# Substitutions in a nanobody directed at a nucleotidyl transferase domain

## The starting interface

The starting design was a nanobody (VHH) modelled against a polymerase nucleotidyl transferase domain-containing protein from Pseudomonadota. All structures and binding effects described here were computed, not measured. Residues were numbered sequentially along each chain, without an antibody numbering scheme.

Target sequence: MARHHATFSTRSAKRAAEIFVDRLRDRYDVERAILFGSRARGDHRPDSDVDLAIVLRGERQDFIGTKLDMAGIAFDVMLETGLLVQAFPIWGDDLAHPERFANPTLIRAIASEGIGVA

Starting nanobody: DVQLVESGGGLVQPGGSLRLSCAASGRTSSLLTDGWFRQAPGKAREFVVAINIFGQTSDAVSLEGRFTISRDNAKNTVYLQINSLRPEDTAVYYCASDERLAFEPSTKEEDFAYWGQGTLVTVSS

Backbone model:
Amino acid sequence: MARHHATFSTRSAKRAAEIFVDRLRDRYDVERAILFGSRARGDHRPDSDVDLAIVLRGERQDFIGTKLDMAGIAFDVMLETGLLVQAFPIWGDDLAHPERFANPTLIRAIASEGIGVA
Amino acid sequence: DVQLVESGGGLVQPGGSLRLSCAASGRTSSLLTDGWFRQAPGKAREFVVAINIFGQTSDAVSLEGRFTISRDNAKNTVYLQINSLRPEDTAVYYCASDERLAFEPSTKEEDFAYWGQGTLVTVSS
């Protein structure tokens, strides 16, 4: 994929991410949003979820509660856009410490293929 | 959109040190990779060092580790620390940024979408 060039599907995912992040900012201090997974690699299906890592400023908080809250917002975004955002919160203080995550393989995948959005 | 502004250039003595800053503004939440390049008079622009948000770095081997990149996420600012300055380090220094991640940050200027105006570093001979 050419730099800054987006396919139709990638552009739709970026729009869904922008709407999702805008709503998150009412409740969270969003530092970064990172598209990853099949849509970042370009091997997705039309109905693939939008895998989005949400970097929140500061130190780690309640992961499960945060992920559930984001899922509620993602449902509303899906109704508007037709795309389901699968959000994964990451706290900014943990970015340089991938060994501290329960799923360090996922973090390494994000680092290998991630695309900044929103 | 995204604007990058370098500062901290100036005249320094050989053997000295200098810290350059690159302040990012605009839609900075999409920027995941930052780098420094330089262009000496009459020469092509060359890679110096890069970092991504996970702290992974790529360095130009020929610069012998005298150039260190760091970032301050709270200020949306990237720094270049230059130590043991030599006259051949005289150049315009550019910061650059991109929205894409790779396991090791890219060293190629065509892989960086956003560029600053440059700041001049002069090392007296």

The nanobody sat against the target strands carrying Arg32 to Ile34 and Ile115 to Ala118. CDR1 reached both strands, while CDR3 formed backbone hydrogen bonds with target Gly114 and Gly116. CDR2 met a neighbouring helical surface. Each variant was built on, and compared with, the best design so far, termed the baseline.

## CDR3 and CDR1

F112K replaced a CDR3 phenylalanine that had no persistent target contact. For this variant, predicted binding deteriorated sharply. No reliable binding pose emerged, possibly because the aromatic ring had supported the loop's conformation.

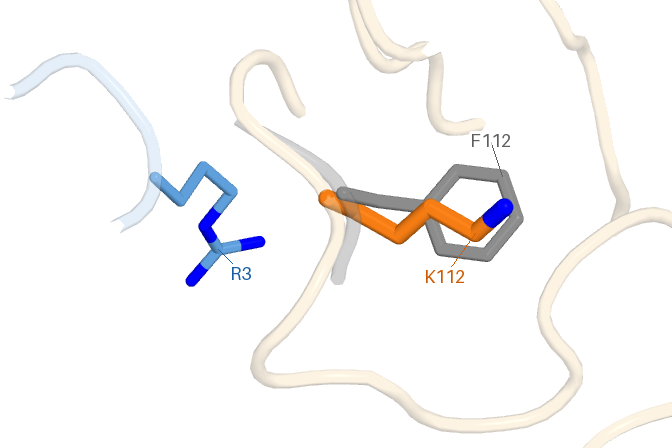
F112K overlaid on the baseline pose near target Arg3, with the old side chain gray, the new one orange and target residues blue. Here and below, any dashes link polar atoms that lie close in one sampled model; some don't hold up in repeat predictions, and the text doesn't count them.

The binder was next changed by S29I, at a CDR1 serine that hydrogen-bonded to the backbone of target Ala118. What followed was a severe impairment of modelled binding. The nanobody could not be placed with confidence, plausibly because isoleucine lacked the hydroxyl for that bond.

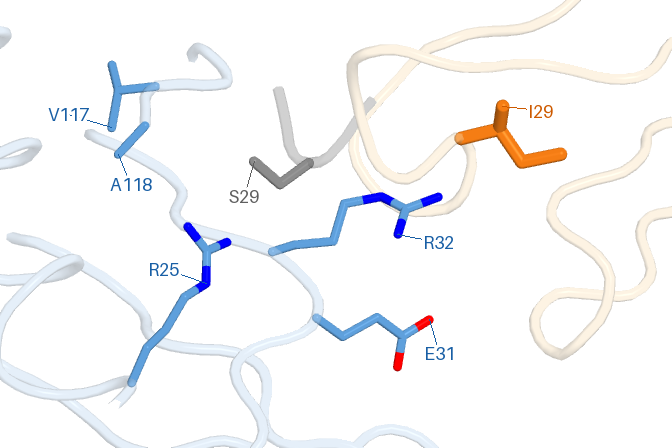
S29I overlaid on the baseline pose, with target Arg25, Glu31, Arg32, Val117 and Ala118.

A113Y enlarged a CDR3 alanine that only grazed target His4. With this substitution, computed binding suffered greatly. The arrangement of the complex became uncertain, and the ring may have been too bulky for the base of the loop.

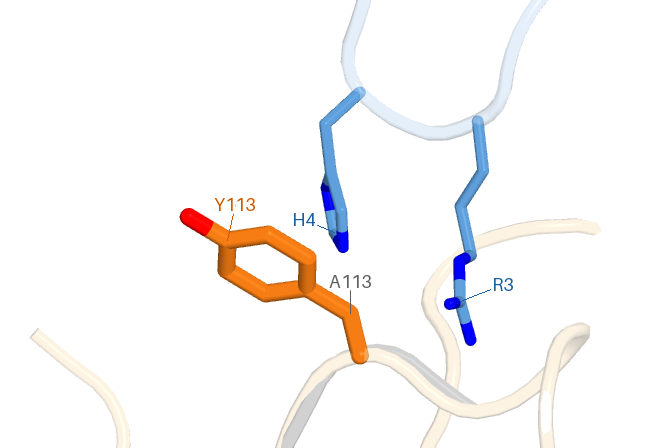
A113Y overlaid on the baseline pose, with target Arg3 and His4.

D111E lengthened a CDR3 aspartate that made no consistent contact with the target. When it was made, the nanobody was expected to bind far worse. No dependable pose was found, and since the charge was conserved, neither net charge nor target contacts explained the loss.

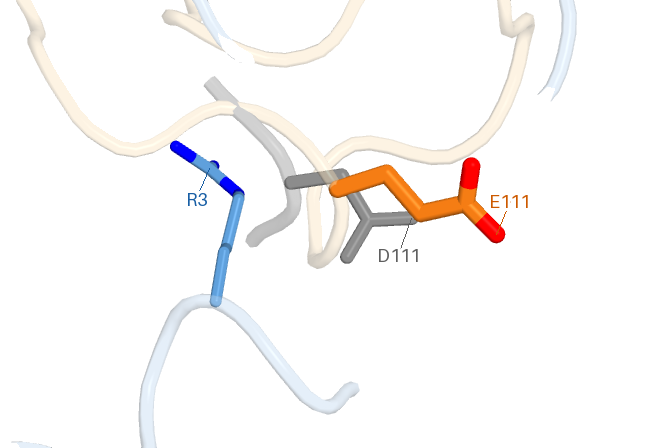
D111E, shown with target Arg3.

L31A shortened a CDR1 leucine whose backbone hydrogen-bonded to target Arg32. Introduced into this binder, it was a major setback for predicted binding. The complex was poorly defined although alanine offered the same backbone groups, suggesting that the leucine side chain had helped to shape CDR1.

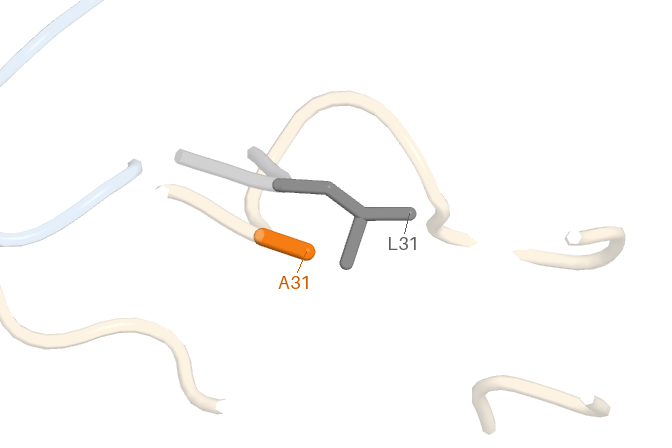
L31A, with no target residue close enough to be drawn.

D98P replaced a CDR3 aspartate that lacked any lasting target contact. For the D98P variant, modelled binding fell steeply. No credible pose remained. Proline restricts the backbone and may have disturbed the pairing of the adjacent binder Glu99 with target Gly116.

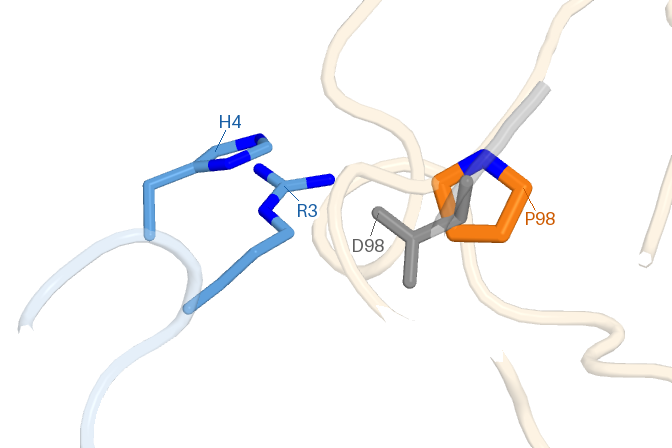
D98P overlaid on the baseline pose, with target Arg3 and His4.

CDR1 was then altered by L32H, where leucine had rested against target Arg32, Ile34, Ile115 and Gly116. The predicted consequence was a large loss of binding. The nanobody's placement became unreliable, probably because a polar imidazole suited this largely nonpolar patch poorly.

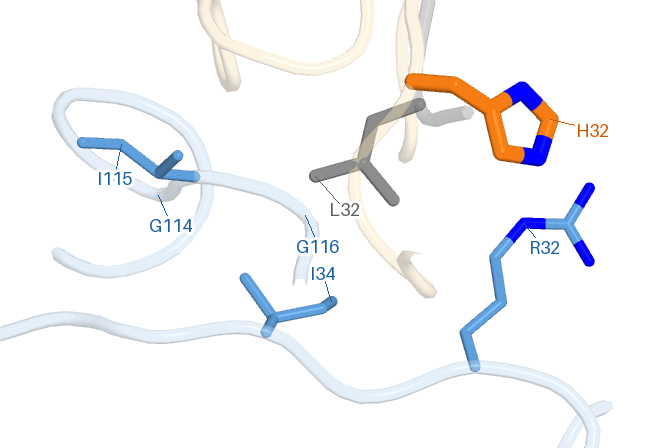
L32H overlaid on the baseline pose, with target Arg32, Ile34, Gly114, Ile115 and Gly116.

S30T added a methyl group to a CDR1 serine lying against target Gly116 and Val117. In this case, computed binding improved. Threonine kept both contacts, and the backbone of binder Ser29 gained a hydrogen bond to target Arg32. The branched side chain may have steadied the loop against the strands. S30T was carried into the baseline.

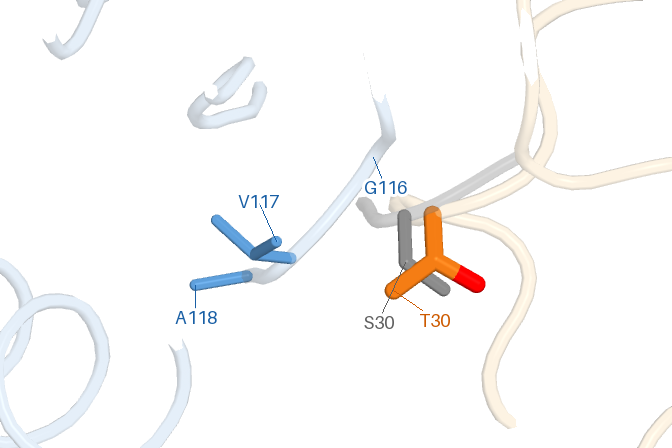
S30T, shown with target Gly116, Val117 and Ala118.

L31Y placed an aromatic ring at the CDR1 position whose backbone bonded to target Arg32. Once it was made, the nanobody was predicted to bind much more weakly. No well-defined complex resulted. Together with L31A, this suggested that the loop depended on leucine's particular size and shape.

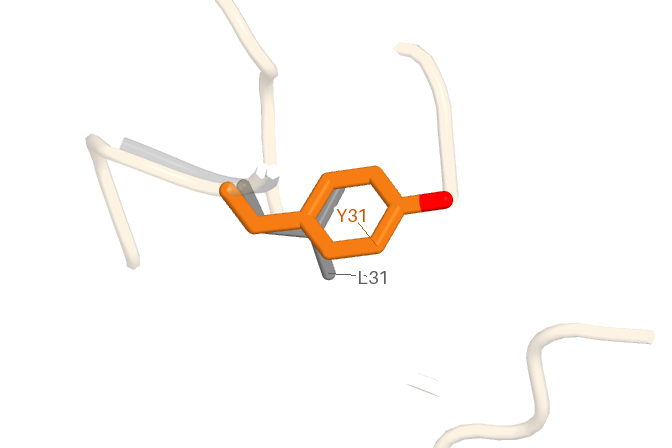
L31Y, with no target residue within drawing range.

## CDR2 and the surface facing it

I53Y replaced a CDR2 isoleucine that leaned on target Arg32. Introduced into the baseline, it was a severe setback for modelled binding. Tyrosine still touched Arg32, while binder Phe54 gained contact with target Ala96 and binder Leu101 with target Ile34. The proximity of binder Arg71 to the like-charged target Arg32 also disappeared. However, binder Ser29 lost its hydrogen bond to target Ala118, and binder Leu32 lost contact with target Ile115. The larger ring probably shifted CDR1 away from that strand.

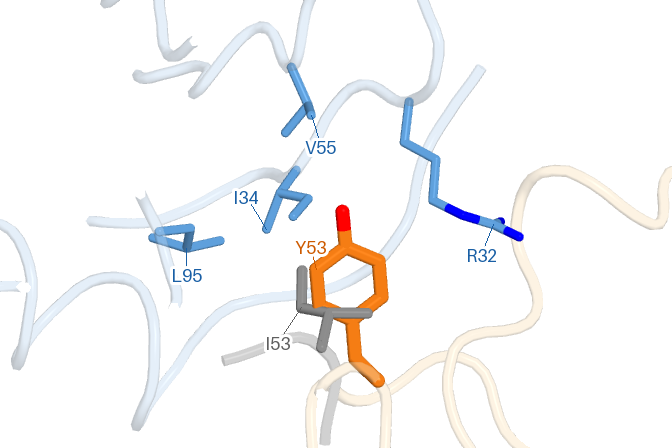
I53Y, shown with target Arg32, Ile34, Val55 and Leu95.

F54Y added a hydroxyl to the CDR2 ring nestled among target Leu95, Ile107, Ile110 and Ala111. For this variant, predicted binding deteriorated greatly. The pose could no longer be assigned reliably, consistent with the cost of burying a polar group among hydrocarbon side chains.

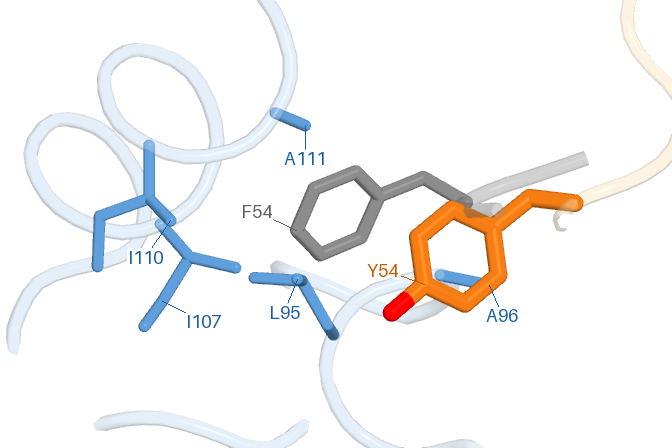
F54Y, shown with target Leu95, Ala96, Ile107, Ile110 and Ala111.

CDR2 was also changed by Q56S, at a glutamine with no sustained target contact. What followed was an enhancement of computed binding. Serine made no sustained contact either, so the interface offered no direct explanation. Q56S joined S30T in the baseline.

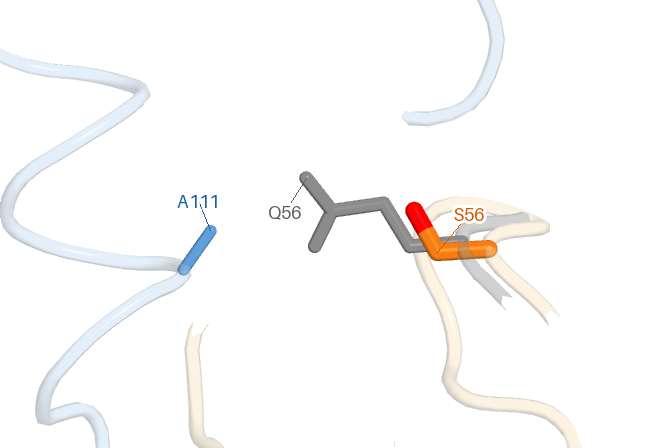
Q56S, shown with target Ala111.

## Loops along the target's C-terminal segment

T30S reverted the CDR1 threonine, which in this baseline touched target Gly116, Val117 and Ala118. On reversion, predicted binding suffered. Serine retained only the Gly116 and Val117 contacts, and binder Arg27 lost a hydrogen bond to the backbone of target Val117. This supported a role for the methyl group in seating CDR1, and Thr30 was retained.

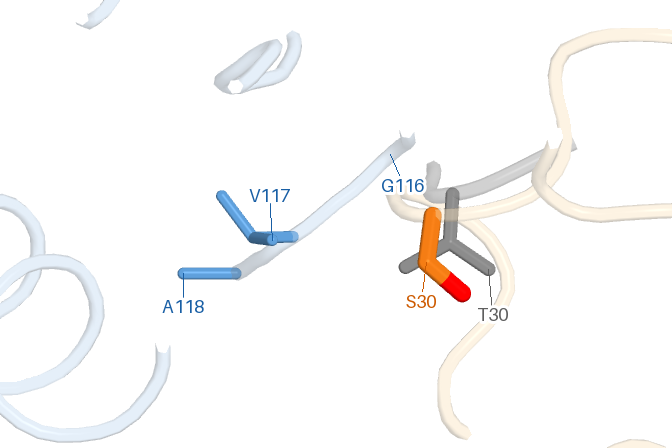
T30S, shown with target Gly116, Val117 and Ala118.

L101V shortened a CDR3 leucine that lay against target Ala111 and Gly114 and shared a backbone hydrogen bond with the latter. When it was made, the nanobody was expected to bind far less well. Valine preserved those contacts, but the bond from binder Arg27 to target Val117 was lost. Local contacts did not explain so large an effect, although branching nearer the backbone may have altered how the nanobody sat.

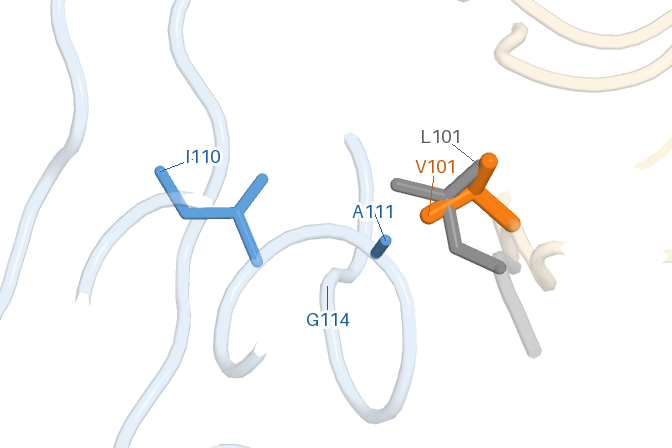
L101V, shown with target Ile110, Ala111 and Gly114.

T28A trimmed a CDR1 threonine that only brushed target Arg32. Introduced into the baseline, it was an improvement for modelled binding. Alanine's own contact remained marginal, but target Arg32 gained hydrogen bonds with the nanobody framework, through Asn76 and the backbone of Asn73. The smaller residue may have made room for these interactions. T28A was carried forward.

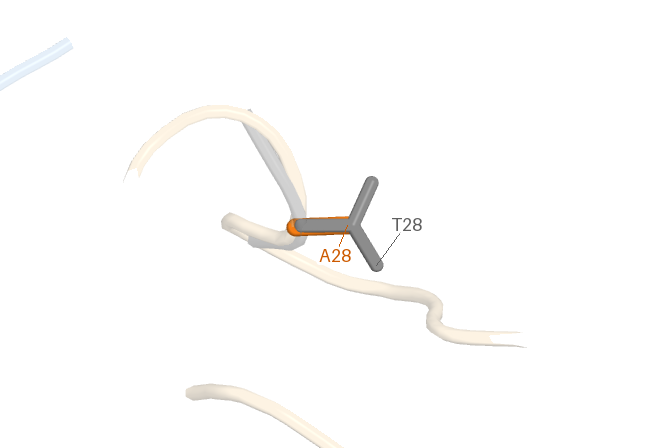
T28A, with no target residue near enough to be shown.

S29R replaced the CDR1 serine that bonded to target Arg32 through its backbone and to target Ala118 through its hydroxyl. For this variant, predicted binding declined. Arginine kept the backbone bond but lost the one to Ala118, and binder Thr30 also lost contact with that target residue. The new positive charge lay near target Arg25 and Arg57. Loss of the hydroxyl, shared with S29I, was a likely cause, and repulsion may have contributed here.

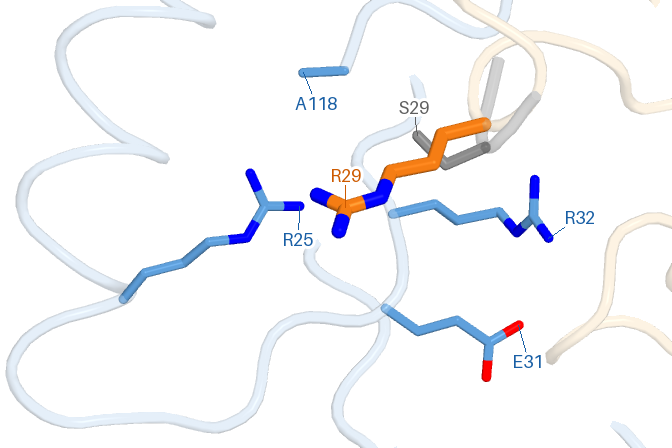
S29R, shown with target Arg25, Glu31, Arg32 and Ala118.

CDR3 was changed by A102S, at an alanine in light contact with target Ala111 and Ser112. The computed result was essentially no net effect on binding. Serine touched the same residues just as lightly, suggesting a peripheral site with room for either small side chain. The substitution was not kept.

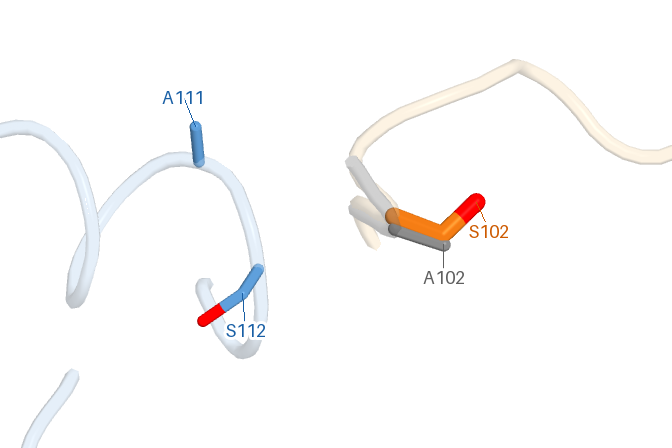
A102S, shown with target Ala111 and Ser112.

## The interface as a whole

The best design combined T28A/S30T/Q56S. It was predicted to bind far better than the starting nanobody, and its interface was modelled with confidence.

Final nanobody: DVQLVESGGGLVQPGGSLRLSCAASGRASTLLTDGWFRQAPGKAREFVVAINIFGSTSDAVSLEGRFTISRDNAKNTVYLQINSLRPEDTAVYYCASDERLAFEPSTKEEDFAYWGQGTLVTVSS

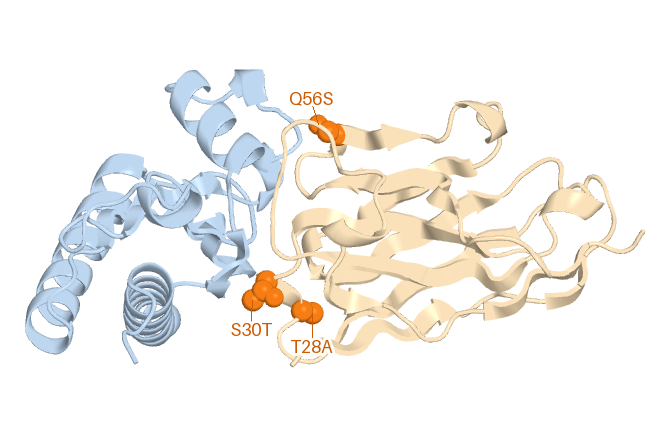
The final complex, with the target pale blue, the nanobody pale orange and the T28A/S30T/Q56S side chains as orange spheres.

The predictions favored a binder that followed the target's C-terminal segment with hydrogen bonds. The side chains of binder Arg27 and Ser29 engaged the backbone of target Val117 and Ala118, respectively, and Arg27 also formed a salt bridge with target Glu18. The backbones of binder Glu99 and Leu101 paired with target Gly116 and Gly114. Target Arg32 formed a second polar centre, bonded by binder Ser29, Leu31, Asn73 and Asn76.

Packing favored closely fitted side chains: binder Thr30 on the terminal strand, Leu32 against target Ile34 and Ile115, Ile53 against target Arg32, Phe54 on the nonpolar helical patch, and Leu101 beside target Ala111. Small residues were preferred at binder positions 28 and 56, and leucine at 31.

The predictions disfavored added polarity at binder positions 32 and 54, a bulky ring at 53, shortening at 30 or 101, and loss of the hydroxyl at 29. They also argued for caution at binder Asp98, Asp111, Phe112 and Ala113, where each substitution tried sharply reduced modelled binding despite little or no direct target contact.